The target was a bacterial DNA ligase D 3'-phosphoesterase domain-containing protein.

Target sequence: MAELSVNSKFSRKHYTVSLHESKGKSHYDLFLENGDVLNAWRISAPPETGCVTVEKICDHRKKYLEYEGEISEGRGKVTIHSQGHYRLFESLLTLEDGKSSGIYLFKKNLLIDPRKSTKKLEDYSDKF

Starting minibinder sequence: QSLPEQIAELSARYQKVADELIRQGLPDAGESVKIISEVLAKKGNVKKMRKNLAFFEEIYMNQ

Predicted structure:
């Protein structure tokens, strides 16, 4: 039926890392497509920075997966830092495309890039 | 099979996953896999090595 056909077309899930800038302040959001919504987290810097803090925020509508533009009546803006497909297995987040591509440890309010934070990876190695 | 032998076998399989990721055009993920393998092998965490490897092989070596 059409549901099975549509589901097979969406077997690879999308992610976006968005940069939000307003009045000299900025933050990043990580969006992971999950069914009809985006699971969302605020992150302190782009994932490829090495070790960033992660805070769960409310789920977002899927339209924000590709949104770039002004926000807050022109007082701020959103740009896409990176986007692509993702896979999540326990604490391992794989970002398959874009400049944030790689496999990360995603656990306990941290997102750790093993390539740049080997010390942190060793400290949390039992979480992989 | 001894612990060192298990680690050597698992490390070789991780390397094959990393090579396949590079062939698929995912070199950053391939580099991550190599580092994850090295860290877990150094800690002797064979159980976690097997668990992660099963996932990586299912996803990337299932062709």
């Amino acid at each position: 039926m059409a549901e099975l056909s549509v589901n097979s077309k969406f077997s690879r899930k999308h992610y976006t890392v968005s940069l939000h800038e307003s009045k000299g302040k900025s933050h990043y959001d990580l969006f992971l497509e999950n069914g009809d919504v985006l699971n969302a987290w605020r992150i302190s810097a782009p994932p490829e920075t090495g070790c960033v803090t992660v805070e769960k925020i409310c789920d977002h509508r899927k339209k924000y997966l590709e949104y770039e533009g002004e926000i807050s009546e022109g007082r701020g803006k959103v740009t896409i830092h990176s986007q692509g497909h993702y896979r999540l297995f326990e604490s391992l987040l794989t970002l398959e495309d874009g400049k944030s591509s790689g496999i990360y440890l995603f656990k306990k309010n941290l997102l750790i890039d093993p390539r740049k934070s080997t010390k942190k990876l060793e400290d949390y190695s039992d979480k992989f | 099979q001894s612990l060192p032998e298990q680690i050597a076998e698992l490390s070789a399989r991780y390397q094959k996953v990393a090579d396949e990721l590079i062939r698929q055009g995912l070199p950053d993920a391939g580099e991550s896999v190599k580092i994850i393998s090295e860290v877990l092998a150094k800690k002797g965490n064979v159980k976690k090595m097997r668990k992660n490897l099963a996932f990586f092989e299912e996803i990337y070596m299932n062709q």

All structures and binding outcomes here were computed by predicting and judging each interface; none was measured.

With Leu26Phe, Ile35Tyr and Phe55Ile, predicted binding weakened sharply against the starting design, our first template. Leu26 had rested on the target's Glu96, Ile35 on its Pro114 and Arg115, and Phe55 on its Phe89. The mutant had no reliable placement, so no particular swap could be blamed.

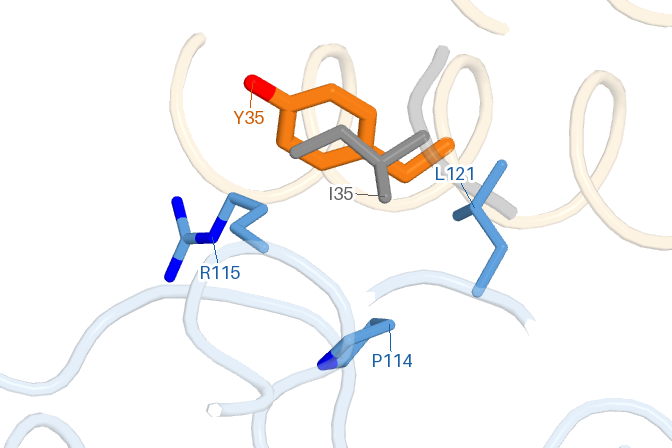
Ile35Tyr near the target's Pro114, Arg115 and Leu121, with the old side chain gray, the new one orange and target residues blue. The close-ups each come from a single predicted structure, whose polar contacts are dashed; the text follows the consensus of the predictions, so the two can differ.

Val39Ile, in the binder's second helix, came next: predicted binding improved, and this mutant became the template. Valine had touched the target's Leu121 and Glu122, while isoleucine lay against Leu121. Its extra carbon may have fitted that hydrophobic neighbor better, though the contacts alone did not explain the gain.

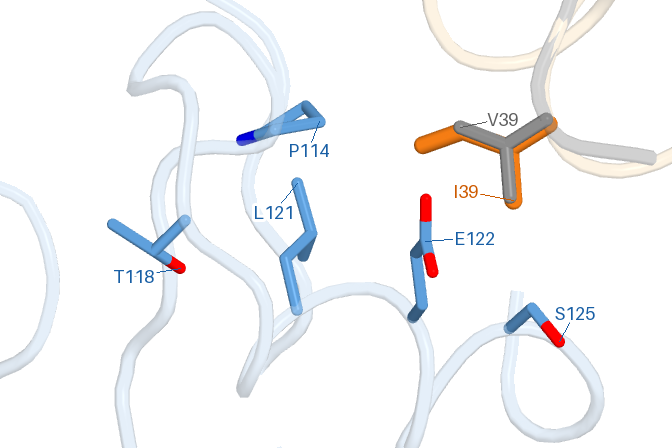
Val39Ile beside the target's Thr118, Leu121 and Glu122.

When the binder carried Asp28Ala, Phe55Met and Glu58Ser, its predicted affinity fell. Alanine still touched the target's Ser101 but could not keep aspartate's hydrogen bond to it or its salt bridge to Arg115. Met55 reached the target's Leu92 as well as Phe89, while Ser58 lost a glancing contact with Lys9. The binder's Lys48 also lost its salt bridge to the target's Glu90, so weakened polar pairing was a plausible cause.

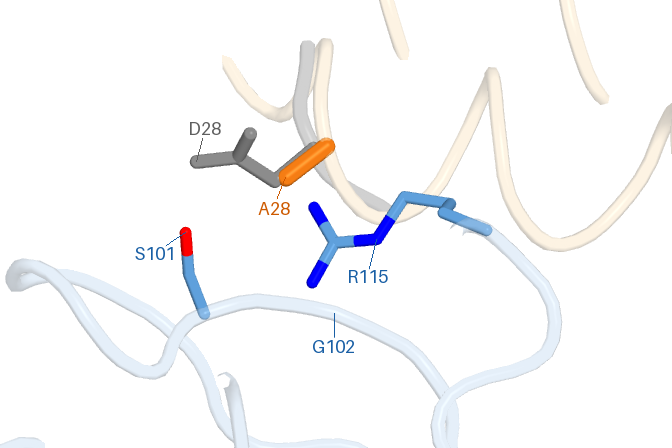
Asp28Ala near the target's Ser101 and Arg115.

With Lys51Glu, in the third helix, modelled binding weakened. Lysine had lain against the target's Phe89 and Glu90, forming a salt bridge with the latter. Glutamate put negative charge next to negative charge, probably trading attraction for repulsion.

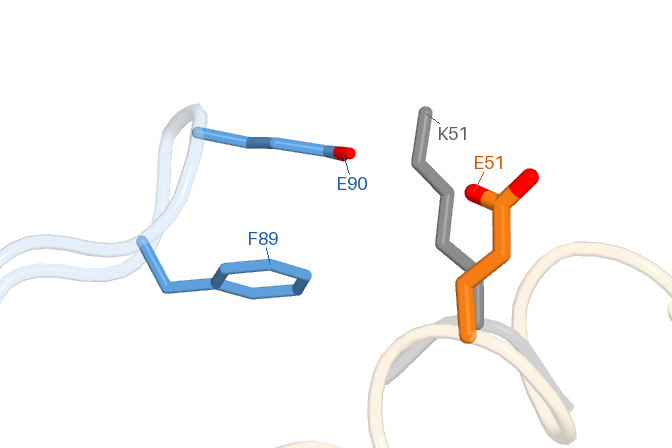
Lys51Glu beside the target's Phe89 and Glu90.

For Val33Lys, in the second helix, the prediction was much worse binding. Valine had only grazed the target's Ile103, and the mutant found no dependable position. A long, charged side chain may have been hard to accommodate near that hydrophobic residue, but so slight a contact explained little.

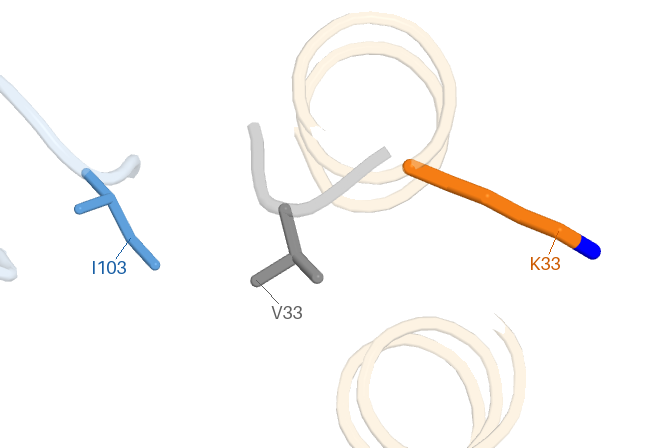
Val33Lys near the target's Ile103, with the mutant overlaid on the template's pose.

Given Lys43Arg, Lys51Glu and Gln63Glu, the binder's expected affinity dropped. Arg43 kept lysine's contact with the target's Ser125, added a hydrogen bond to it and reached Glu122. Position 63 stayed out of steady contact. Glu51 again faced the target's Glu90 without a salt bridge, and whatever arginine offered did not make up the difference.

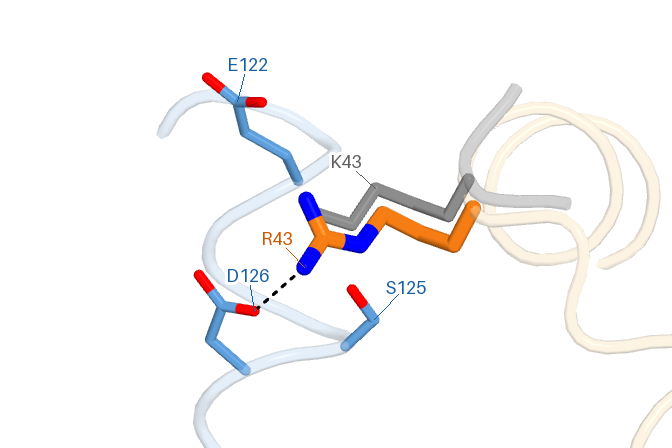
Lys43Arg near the target's Glu122, Ser125 and Asp126.

With Ile59Leu, in the third helix, computed binding declined. Leucine kept isoleucine's contact with the target's Arg87 and added Phe10, but the binder's Leu26 and Tyr60 both lost hold of the target's Glu96. Moving a side-chain branch may have nudged the helix, giving a local contact at the expense of others.

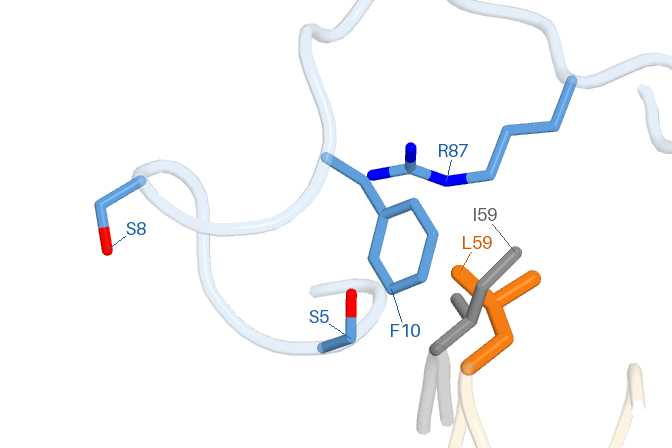
Ile59Leu beside the target's Phe10 and Arg87.

In the case of Ser32Arg, Ile59Leu and Asn62Ile, predicted binding worsened greatly, and no trustworthy pose emerged. Ser32 had sat against the target's Ile103, hydrogen-bonded to its backbone, where arginine may simply have been too large. The mutant also repeated the leucine swap near the target's Arg87 and altered Asn62, a loop residue with no stable contact.

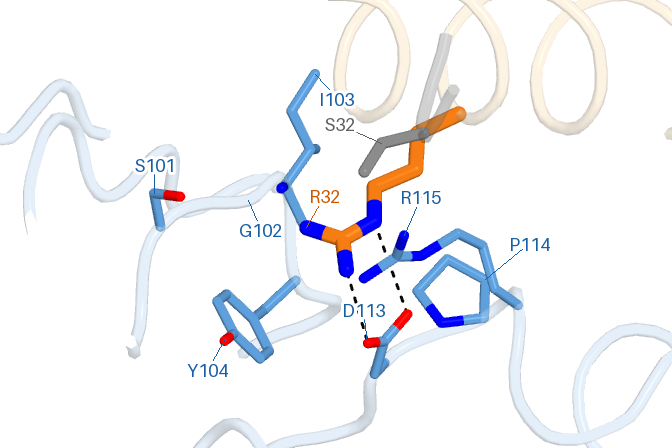
Ser32Arg near the target's Ile103, Pro114 and Arg115.

Once the binder carried Ser32Tyr, Phe55Met and Glu58Asn, its modelled affinity fell steeply, again without a credible pose. The template's contacts with the target's Ile103, Phe89 and, faintly, Lys9 were all at stake. Tyrosine and arginine differ chemically but share bulk, which suggested limited room at position 32, although neither was tested alone.

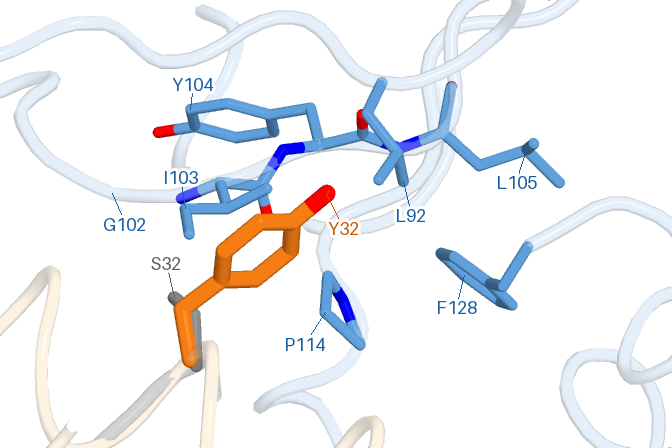
Ser32Tyr near the target's Ile103, Leu105 and Pro114, with the mutant overlaid on the template's pose.

With Ile36Thr, Asn45Asp and Phe55Ile, expected binding became far weaker, and the binder could not be placed with confidence. Ile36 had nestled among the target's Ile103, Pro114 and Phe128, a nonpolar setting ill suited to threonine's hydroxyl. Asp45 added negative charge where asparagine had brushed the target's Asp126, and Ile55 removed the ring beside its Phe89. Any of these could have contributed.

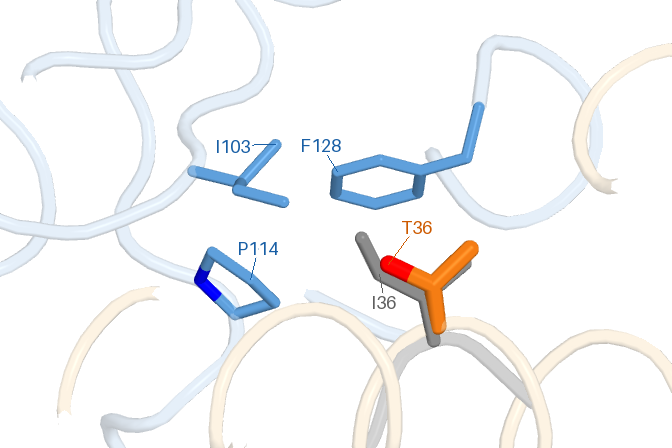
Ile36Thr near the target's Ile103, Pro114 and Phe128, with the mutant overlaid on the template's pose.

For Glu31Asp, Phe55Leu and Ile59Arg, the computed result was much poorer binding, with no settled pose. Aspartate shortened a side chain that had touched the target's Arg115, and leucine replaced the ring against its Phe89. Arginine put positive charge where isoleucine had met the target's Arg87, so repulsion was another possibility.

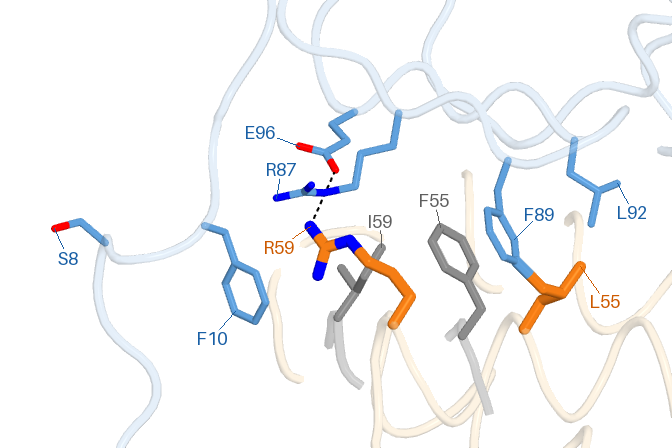
Ile59Arg and Phe55Leu near the target's Phe10, Arg87 and Phe89.

When Glu58Asp, Tyr60Met and Asn62Ala were introduced, predicted affinity went down. Asp58 traded a faint contact with the target's Lys9 for a salt bridge to Arg87, which Ala62 also grazed. Methionine, however, lost tyrosine's hydrogen bond to the target's Glu96. The binder's Phe55 and Ile59 gained packing while its Leu26, Asp28 and Ser32 lost some, so the new salt bridge came within an apparently unfavorable rearrangement.

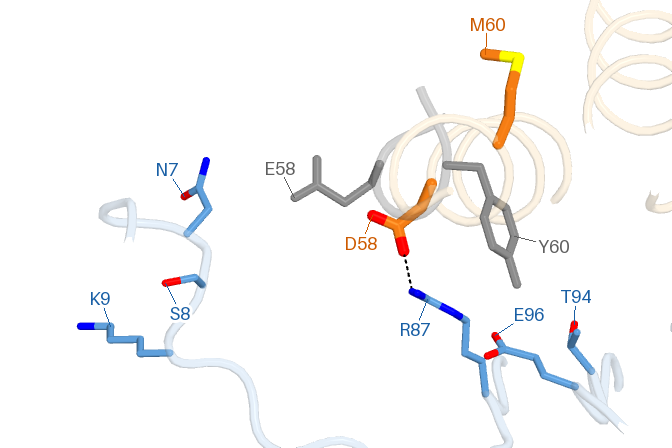
Glu58Asp and Tyr60Met near the target's Lys9, Arg87 and Glu96.

With Ser37Gly, Lys51Glu and Asn52Phe, predicted binding improved greatly, and all three swaps entered the template. Asn52 had touched the target's Leu92 and hydrogen-bonded to its Phe128 backbone; phenylalanine instead lay against Phe89, Leu92 and Leu105, a hydrophobic patch on the target's strands. The binder's Ser32, Ile36 and Phe55 gained contacts, while Leu26 and Asp28 let go of the target's Glu96 and Ser101.

Position 37 had no steady contact before or after. Glu51 touched the target's Phe89 but still sat near its Glu90, and that swap had been unfavorable alone. Phe52 was therefore the likeliest source of the gain, though no mutant isolated it.

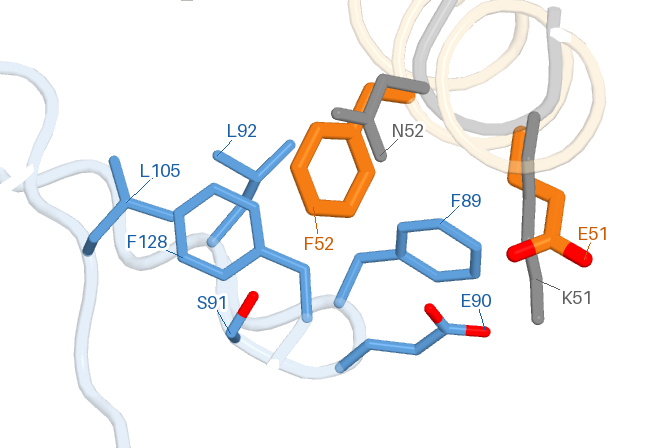
Asn52Phe and Lys51Glu near the target's Phe89, Glu90, Leu92 and Leu105.

Turning to Ala29Arg, Lys42Arg and Phe56Pro, modelled binding worsened markedly. Arg29 kept alanine's contact with the target's Ile103, reached Thr94 and hydrogen-bonded to the Glu96 backbone. Arg42 preserved the salt bridge to the target's Glu122. Pro56 kept the target's Leu92 but lost Ile103, and proline, lacking a backbone NH, may have distorted the third helix. Consistent with this, the binder's Glu51 and Phe52 left the target's Phe89, and Lys48 lost its salt bridge to Glu90.

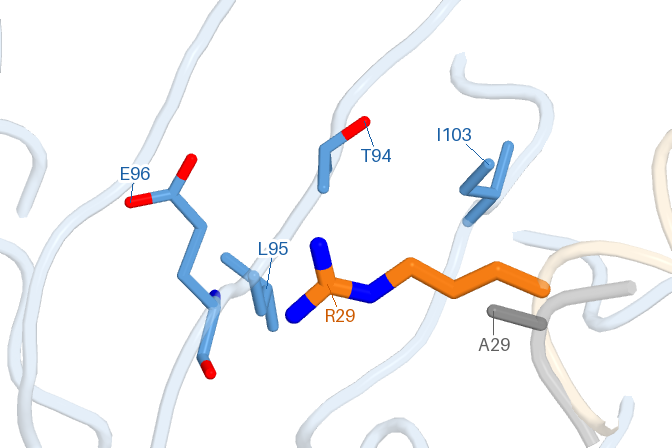
Ala29Arg near the target's Thr94, Glu96 and Ile103.

When the binder carried Phe55Met alone, its expected affinity fell sharply. In this template the ring had spanned the target's Phe10, Arg87, Phe89, Leu92 and Thr94, whereas methionine met only Phe89, Glu90 and Leu92. The binder shifted, regaining the target's Glu96 and Ser101 but losing packing on Leu105, Pro114 and Arg115. A flexible hydrophobic chain apparently could not replace a broad, flat ring.

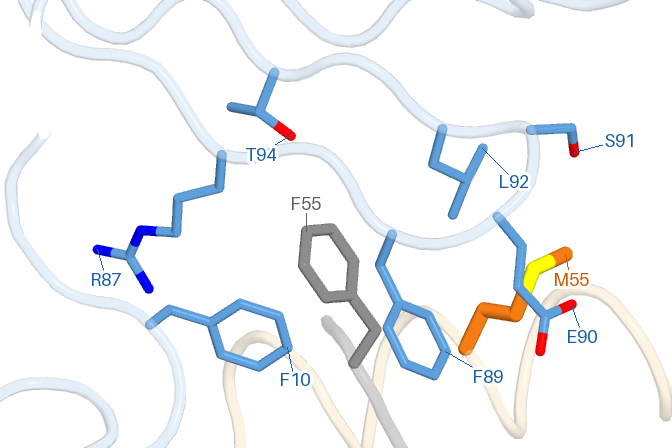
Phe55Met near the target's Phe10, Arg87, Phe89 and Leu92.

With Ile36Ala, Glu51Val and Phe55Tyr, computed binding weakened substantially. Alanine lost isoleucine's contacts with the target's Leu105 and Pro114. Val51 stayed on the target's Phe89 and removed the like charge near Glu90, but Tyr55 retained only Phe89 and Leu92, and the binder's Phe52 slipped off Phe89 and Leu105. Lost hydrophobic packing probably outweighed both the charge relief and a new hydrogen bond from the binder's Ser32 to the target's Arg115.

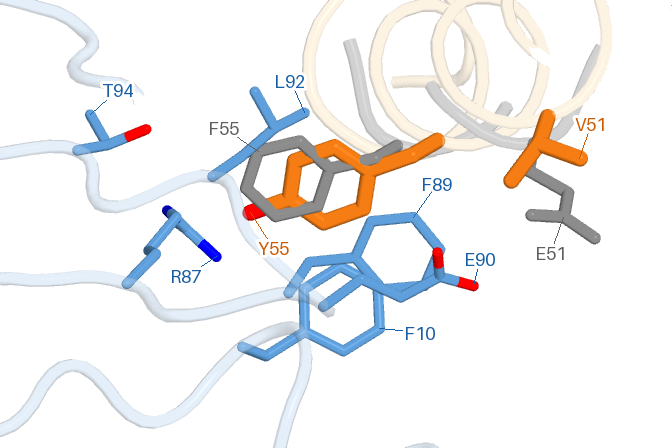
Phe55Tyr and Glu51Val near the target's Phe89, Glu90 and Leu92.

The best design carried Ser37Gly, Val39Ile, Lys51Glu and Asn52Phe. It was predicted to bind far better than the starting design, with a confidently modelled interface.

Final sequence: QSLPEQIAELSARYQKVADELIRQGLPDAGESVKIIGEILAKKGNVKKMREFLAFFEEIYMNQ

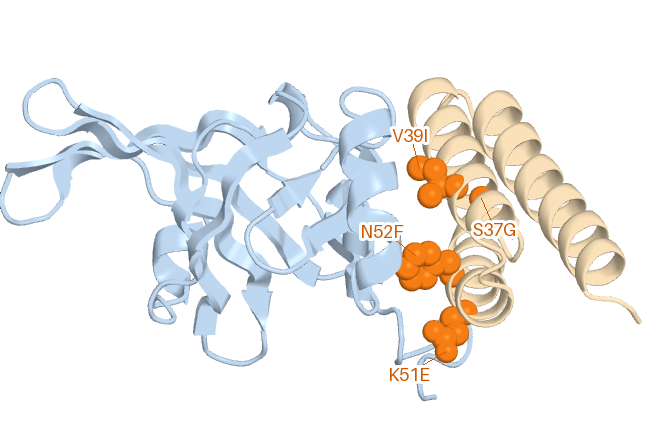
The whole final complex, with the target pale blue, the binder pale orange and side chains that differ from the start as orange spheres.

Overall, the predictions favored hydrophobic packing from the binder's second and third helices. Phenylalanines at 52, 55 and 56 covered the target's strands around Phe89, Leu92, Ile103 and Leu105, with the clearest evidence at 55. Isoleucines suited position 36 against the target's Leu105 and Pro114, 39 against Leu121, and 59 against Phe10 and Arg87. Position 32 appeared to need a small side chain. Salt bridges complemented this packing, joining the binder's Asp28, Lys42 and Lys48 to the target's Arg115, Glu122 and Glu90, respectively.

The predictions disfavored lysine at 33, leucine at 59 and methionine at 55. From combined swaps, they also cautioned against other replacements of Phe55, bulk at 32, smaller or polar residues at 36, proline at 56 and positive charge at 59. Glutamate at 51 was tolerated in the best design but unfavorable by itself, so negative charge beside the target's Glu90 was not a feature to copy.